The target is a DUF4240 domain-containing protein from Micromonosporaceae, or possibly one domain of it.

Target sequence: MEQDAFWRLIGTMGAEPDDEAIERLADELATRPASEIVAFADQLAFALHALDTRAHARAARARGDWFLYVRCAAVCAGRATYEQILAEPKKLRRFALRDAEPLLSVAPNAYERSAGAGWHHESPVSYESGSNIAGWGGPHEADRLPLWLRLLAFVLRPFFRNRPDPDEG

Starting nanobody, numbered sequentially along the chain: EVQLVESGGGVVQPGGSLRLSCAASGSISSINLMAWYRQAPGKQRELVALIASDGSTFSADSVKGRFTISRVNAKDTVYLQMNSLRPEDTALYYCYMRQRVGYTYTTYWGQGTLVTVSS

Structure prediction before any mutation:
């Protein structure tokens, strides 16, 4: 499934889909070959992974699973809005109150309806929050608990007490 | 059928505090999201605060720093601590829980508890 086909399917839900609209997308996707269902899952994972950055998390004031659900809402808004948010992370802020987690179930549900088998596919990238290492400013961001510049905090200078990164709590 | 039961609503003066609670009437396995919504007269229902299964929380800007959501581990119970209450916080407050089993989602709503903030 190419990007254009992915975004066409997303567009069928409308910009602010309810659970019924997301369920109808799963029904539509279930009419397609299993290879297209898998490709939909991969396109979704790429789109979500691209939004998994410190700048997007800070804009949404969200972390962890909630940040994932907010990124799902940005995808549901459609290609034009998604591309604006990708280019301008601050635009994710208006989605900070939206939970679109059910989008993650579209491909698994469609696959089980079409193939009658369990879903075991893993996409080339993870959509989990923090998994896009480059988007978080380097390889050690997820490992440093709870301090992103914690080494300076240990230098024993009161003026260098850094707050924890918001997304690391 | 499992039902959500809210409590803790009432009438309070501006600057006062209330604690809302919500419990399921039975066991709901695999709850992955708990939340509080509110609806003021003549307005649409809006999200107030939520807590996800990984313990991450979110609050609407209008209540941030004043309201705190929490849950009791091993129980299907969620709380909303509301401090520094304002007249604009007057609304029906609804409990919400979402269950996920595999790839099937089930949502549960409470009937609402009224919070009135007036002098």
């Amino acid at each position: 499934m190419e990007q254009d086909a992915f975004w066409r399917l997303i567009g069928t839900m409308g910009a602010e889909p309810d659970d019924e609209a997301i369920e109808r997308l799963a029904d539509e996707l279930a009419t397609r070959p299993a290879s297209e269902i898998v490709a939909f899952a991969d396109q979704l994972a790429f789109a979500l992974h691209a939004l998994d950055t410190r700048a997007h998390a800070r804009a949404a004031r969200a972390r962890g699973d909630w940040f994932l659900y907010v990124r799902c809402a940005a995808v549901c808004a459609g290609r034009a809005t998604y591309e604006q948010i990708l280019a301008e992370p601050k635009k994710l802020r208006r989605f900070a109150l939206r939970d679109a987690e059910p989008l993650l179930s579209v491909a698994p549900n469609a696959y089980e309806r079409s193939a009658g088998a369990g879903w075991h596919h893993e996409s080339p990238v993870s959509y989990e929050s923090g998994s896009n290492i480059a988007g978080w400013g380097g390889p050690h961001e997820a490992d440093r608990l709870p301090l992103w510049l914690r080494l300076l905090a240990f230098v024993l200078r009161p003026f260098f007490r850094n707050r924890p990164d918001p997304d690391e709590g | 059928e499992v039902q959500l039961v809210e409590s803790g609503g009432g009438v309070v003066q501006p600057g006062g505090s209330l604690r809302l609670s919500c419990a399921a009437s039975g066991s709901i396995s695999s709850i992955n999201l708990m939340a509080w919504y509110r609806q003021a007269p003549g307005k649409q229902r809006e999200l107030v605060a939520l807590i996800a299964s990984d313990g991450s929380t979110f609050s609407a800007d209008s209540v941030k720093g004043r309201f705190t959501i929490s849950r009791v581990n091993a129980k299907d119970t969620v709380y909303l601590q509301m401090n520094s209450l304002r007249p604009e916080d007057t609304a029906l407050y609804y409990c919400y829980m979402r269950q996920r089993v595999g790839y099937t989602y089930t949502t549960y709503w409470g009937q609402g508890t009224l919070v009135t903030v007036s002098s």

All structures and binding effects here are computed rather than measured, and may be mistaken.

## Mutant 1

Q: The binder's Y105, in CDR3, hydrogen-bonds to target E101 and rests against E101, P102 and S105. Does Y to F at position 105 reduce predicted affinity?

A: No, it stays about the same. F loses the hydrogen bond but keeps the packing, suggesting that the ring matters more than the hydroxyl. The starting design is kept.

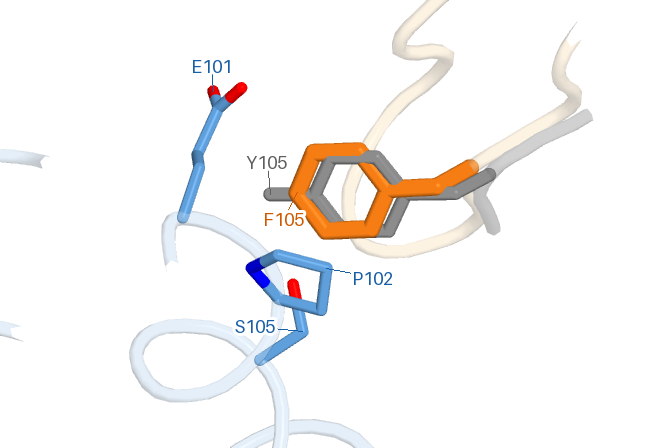
Y to F at position 105 beside target E101, P102 and S105, with the old side chain gray, the new one orange and target residues blue. In every panel, a dashed line is a polar contact in that particular model; the text follows the consensus of the predictions, so the two can differ.

## Mutant 2

Q: The binder's R98, in CDR3, forms salt bridges with target D99 and E101. What happens to binding with R to M at position 98?

A: Predicted binding gets much weaker, and the binder cannot be placed reliably. Uncharged M cannot form salt bridges, so this acidic patch probably needs a positive partner.

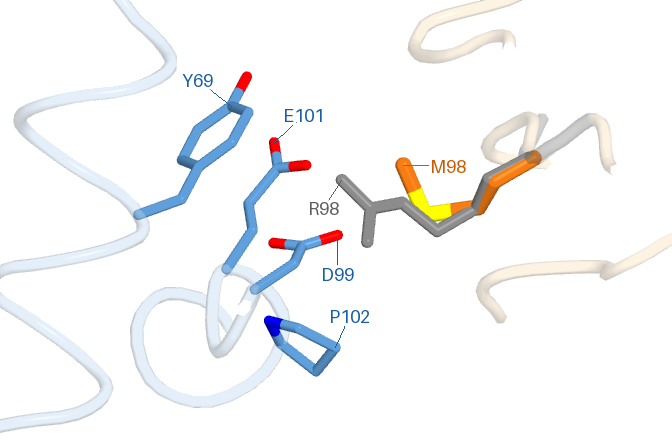
R to M at position 98, overlaid on the earlier pose, near target D99 and E101.

## Mutant 3

Q: The binder's S56, in CDR2, lies against target R63. What's the likely effect of S to R at position 56?

A: Likely a large loss in binding, with no dependable pose. A long, positive side chain may both crowd and repel R63.

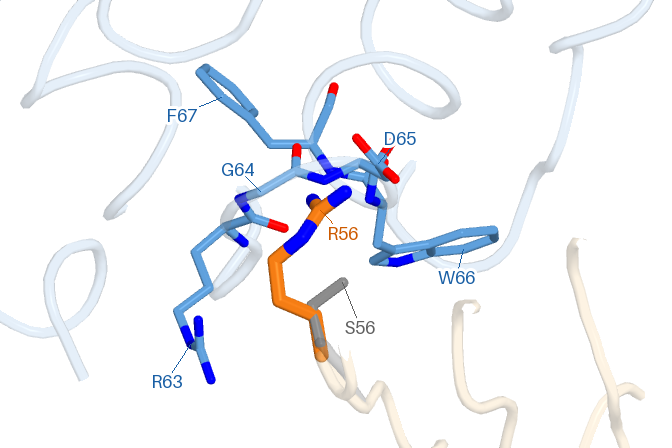
S to R at position 56, overlaid on the earlier pose, near target R63 and W66.

## Mutant 4

Q: Up, down or flat: how does S to V at position 56, the binder's contact with target R63, affect predicted binding?

A: Down, and the pose becomes uncertain. V is neutral, so charge cannot be the whole story here. Its branched shape or missing hydroxyl may fit poorly.

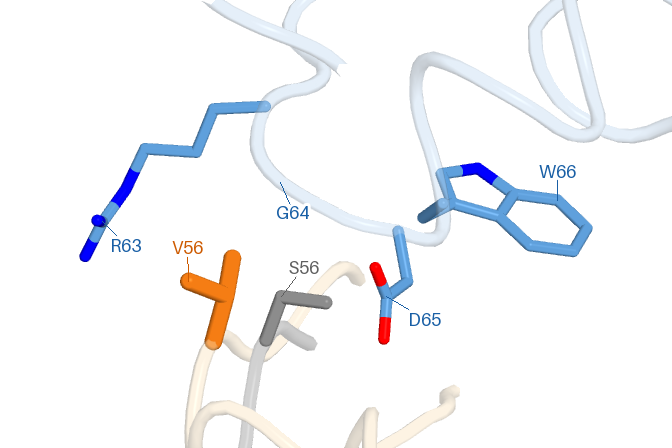
S to V at position 56, near target R63, G64, D65 and W66.

## Mutant 5

Q: Does S to Q at position 56, again replacing the serine against target R63, reduce predicted affinity?

A: Yes, sharply, leaving no trustworthy pose. Even a polar replacement fares badly. R, V and Q are all larger than S, which suggests that space is tight.

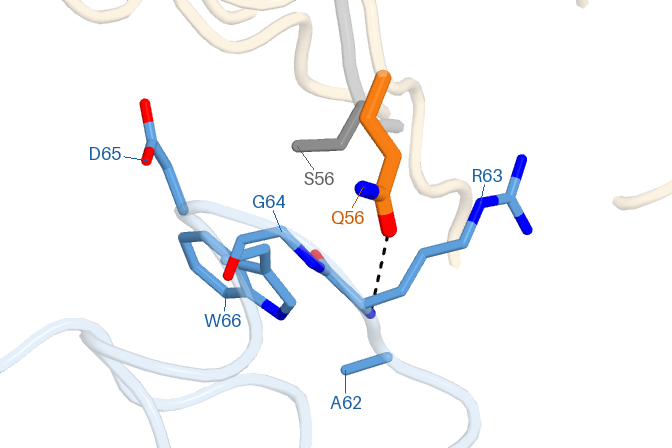
S to Q at position 56, near target R63, G64, D65 and W66.

## Mutant 6

Q: The binder's F58, in CDR2, touches target W66, A96 and L97. What happens to binding with F to L at position 58?

A: It is predicted to weaken, and the binder's placement is unclear. L is also hydrophobic, but its branched shape may suit this surface less well.

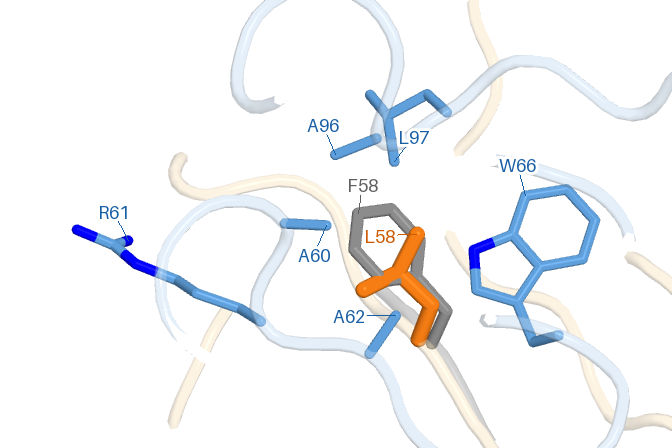
F to L at position 58, near target W66, A96 and L97.

## Mutant 7

Q: The binder's D54, in CDR2, touches target D65 and hydrogen-bonds to its backbone, despite their like charges. What's the likely effect of D to Y at position 54?

A: Likely a steep loss, with no reliable pose. The short side chain's fit and hydrogen bond may be worth more than relief from repulsion.

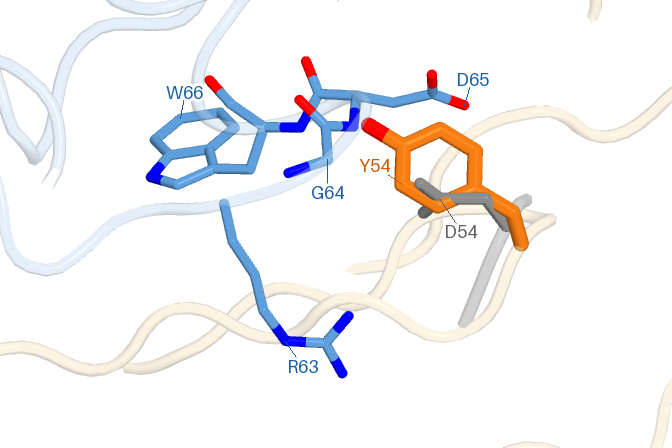
D to Y at position 54, overlaid on the earlier pose, near target D65.

## Mutant 8

Q: The binder's L50, in CDR2, sits against target W66. Up, down or flat: how does L to Y at position 50 affect predicted binding?

A: Down, with the pose in doubt. Aromatic rings can stack, but there may be too little room for one here.

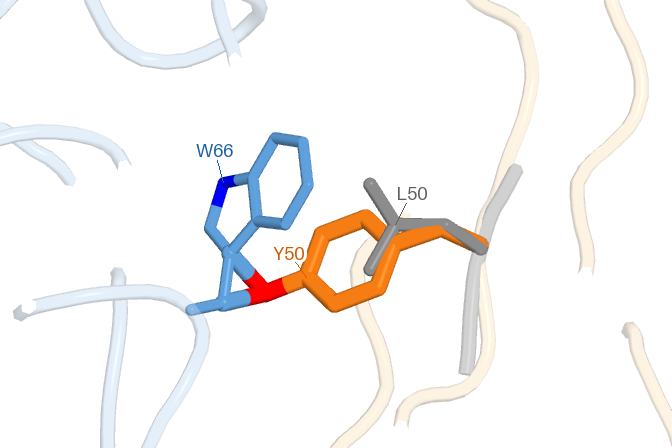
L to Y at position 50, beside target W66.

## Mutant 9

Q: The binder's N32, in CDR1, hydrogen-bonds to target E101. Does N to S at position 32 reduce predicted affinity?

A: No, it raises it. S keeps the bond, while binder Y103 gains contact with target E112 and binder S56 loses its packing against R63. A shorter donor may let the loops settle better. This becomes the best design so far.

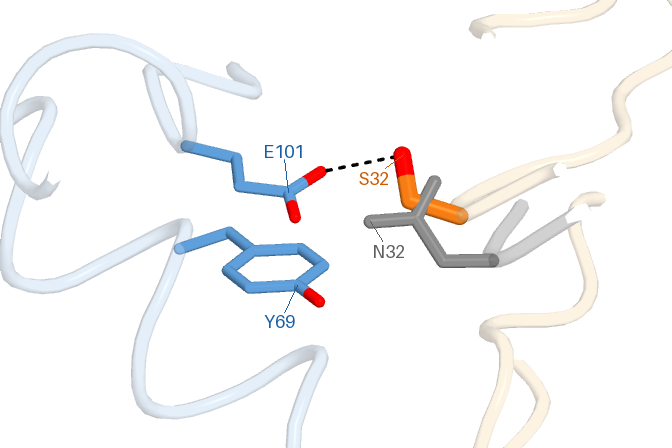
N to S at position 32, near target Y69 and E101.

## Mutant 10

Q: The binder's A52, in CDR2, only grazes target D65, W66 and Y69. What happens to binding with A to G at position 52?

A: Predicted binding falls far below the best design so far, and no clear pose emerges. Such light contacts hardly explain this, though glycine may loosen the loop.

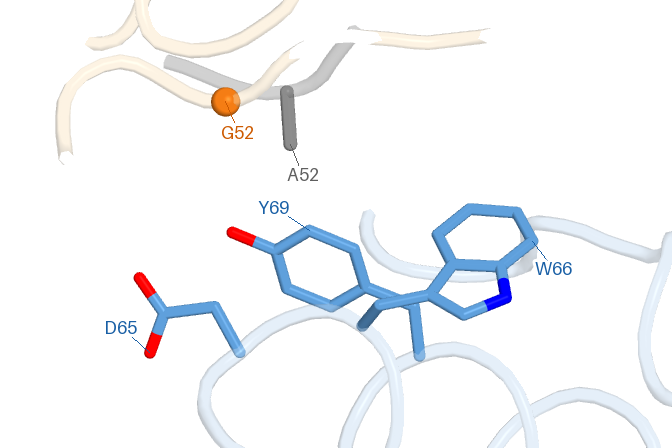
A to G at position 52, near target D65, W66 and Y69.

## Mutant 11

Q: The binder's newly adopted S32 hydrogen-bonds to target E101. What's the likely effect of S to D at position 32?

A: Likely a major loss, with the placement unresolved. N and S can both donate a hydrogen bond to E101, whereas negatively charged D cannot and probably repels it.

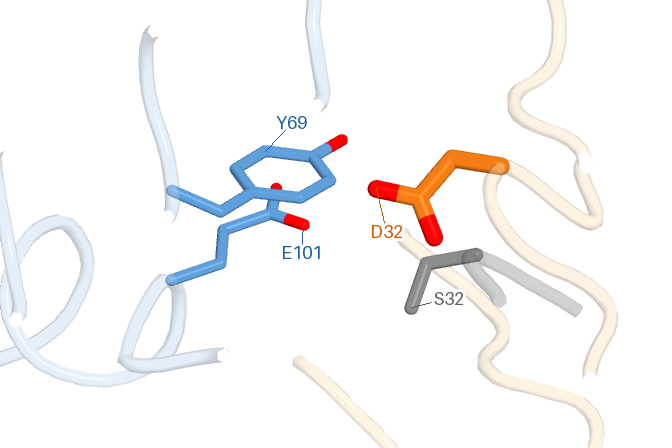
S to D at position 32, near target Y69 and E101.

## Mutant 12

Q: The binder's R100, in CDR3, just brushes target E101 and S105. Up, down or flat: how does R to K at position 100 affect predicted binding?

A: Up. K keeps the charge and the same faint contacts, and binder S56 again meets target R63. The local contacts offer no clear reason for the gain. This mutant, carrying S32 and K100, is now the best design so far.

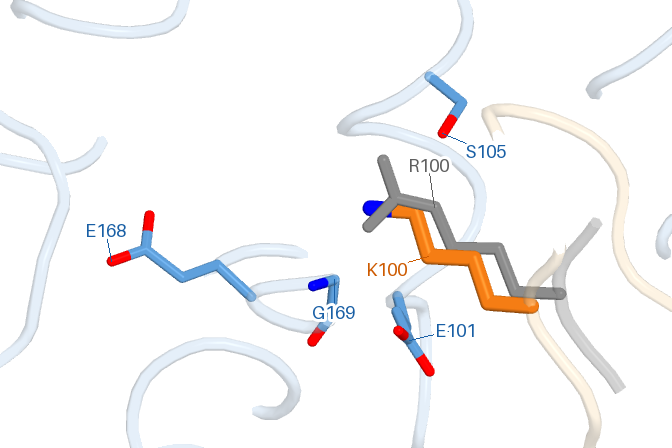
R to K at position 100, near target E101 and S105.

## Mutant 13

Q: The binder's Y105 still lies against target E101, P102 and S105, and now hydrogen-bonds to that serine. Does Y to R at position 105 reduce predicted affinity?

A: Yes, greatly, and the pose is no longer credible. Since F was tolerated, this surface seems to favor an aromatic ring over a flexible positive side chain, even beside E101.

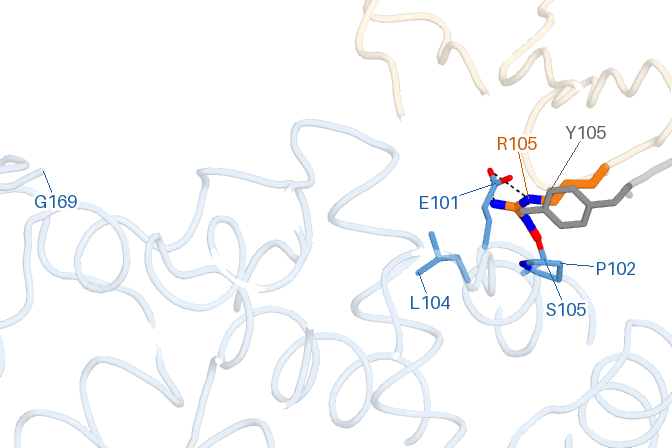
Y to R at position 105, near target E101, P102 and S105.

## Mutant 14

Q: The binder's L50 remains against target W66. What happens to binding with L to W at position 50?

A: It is predicted to get much weaker, with no settled pose. Both Y and W lose ground here, consistent with a space too small for large rings.

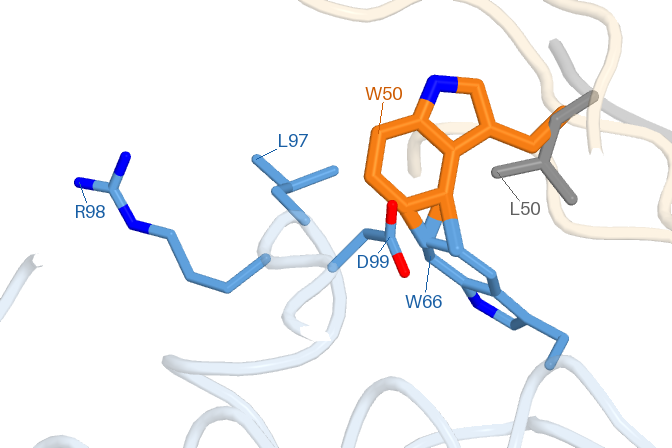
L to W at position 50, near target W66 and L97.

## Mutant 15

Q: In the best design so far, binder F58 touches target R61 as well as W66, A96 and L97. What's the likely effect of F to L at position 58 in this setting?

A: Likely a large loss, and again the pose is uncertain. Leucine's shape appears to be a poor match in both backgrounds.

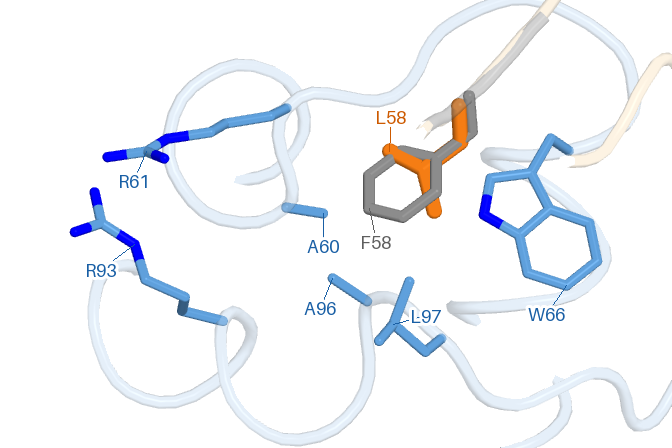
F to L at position 58, near target R61, W66, A96 and L97.

## Mutant 16

Q: The binder's S30, in CDR1, has no consistent contact with the target. Up, down or flat: how does S to G at position 30 affect predicted binding?

A: Up. G makes no lasting contact either, so the contacts don't explain it; glycine may allow a better loop shape. G30 joins S32 and K100 in the best design so far.

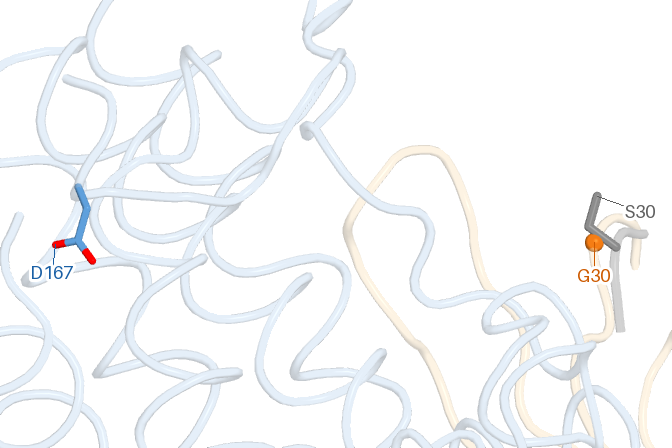
S to G at position 30, with target D167.

## Mutant 17

Q: The binder's F58 still touches target R61, W66, A96 and L97. Does F to A at position 58 reduce predicted affinity?

A: No, it raises it, and the substitution is kept. A58 touches only W66, but binder L33 now reaches W66 too, and the backbone of binder G55 hydrogen-bonds to target R63. Binder R98 loses a salt bridge to target D19 that the preceding design had. A much smaller side chain may let the binder reseat around W66, whereas L may give up the ring's fit without freeing enough room.

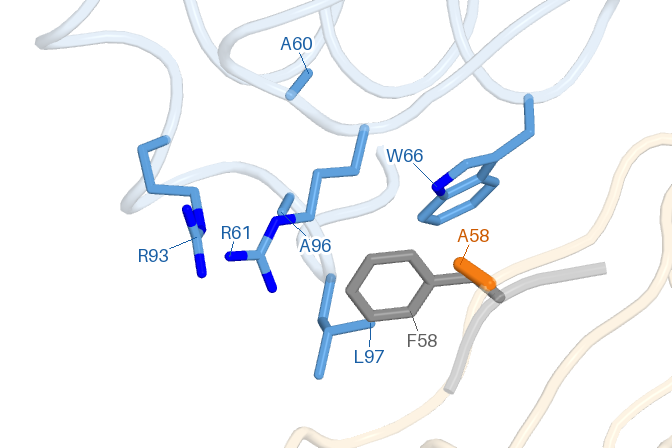
F to A at position 58, near target R61, W66, A96 and L97.

## The best design and what the target wants

Mutant 17 is the best overall, combining S to G at position 30, N to S at position 32, F to A at position 58 and R to K at position 100. It has a confidently modelled interface and is predicted to bind far better than the start.

Final sequence: EVQLVESGGGVVQPGGSLRLSCAASGSISGISLMAWYRQAPGKQRELVALIASDGSTASADSVKGRFTISRVNAKDTVYLQMNSLRPEDTALYYCYMRQKVGYTYTTYWGQGTLVTVSS

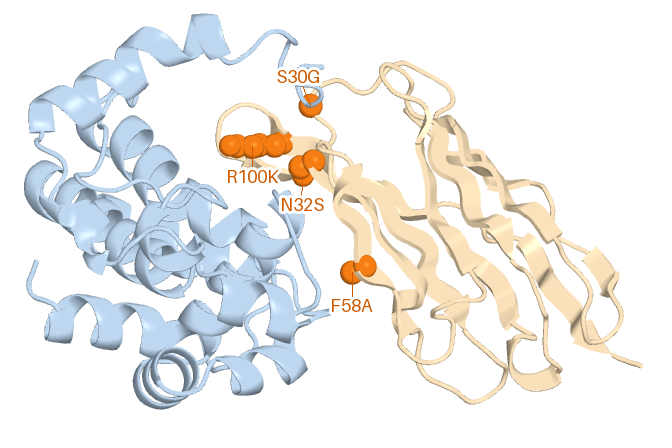
The final complex, with the target pale blue, the binder pale orange and side chains that differ from the start as orange spheres.

Around target W66 and L97, the predictions favor compact hydrophobic side chains, particularly binder L50 and A58. Binder L33 and L47 add contacts, though neither was varied. Beside target R63 and D65, they favor short residues: A52, along with the hydrogen-bonding D54 and S56.

At the target's acidic D99 and E101, the predictions favor positive R98 and a small hydrogen-bond donor, S32. Against target P102 they favor an aromatic ring, with Y or F about equal at binder position 105. Binder Y103, against target P108 and W119, and binder D61, paired with target R61 and R93, complete the interface but went untested. G30 and K100 are favored for less obvious reasons.

The predictions argue against large rings at binder positions 50 and 54, enlarging S56, glycine at 52, leucine at 58, negative charge at 32, losing the charge at 98, and trading the ring at 105 for arginine.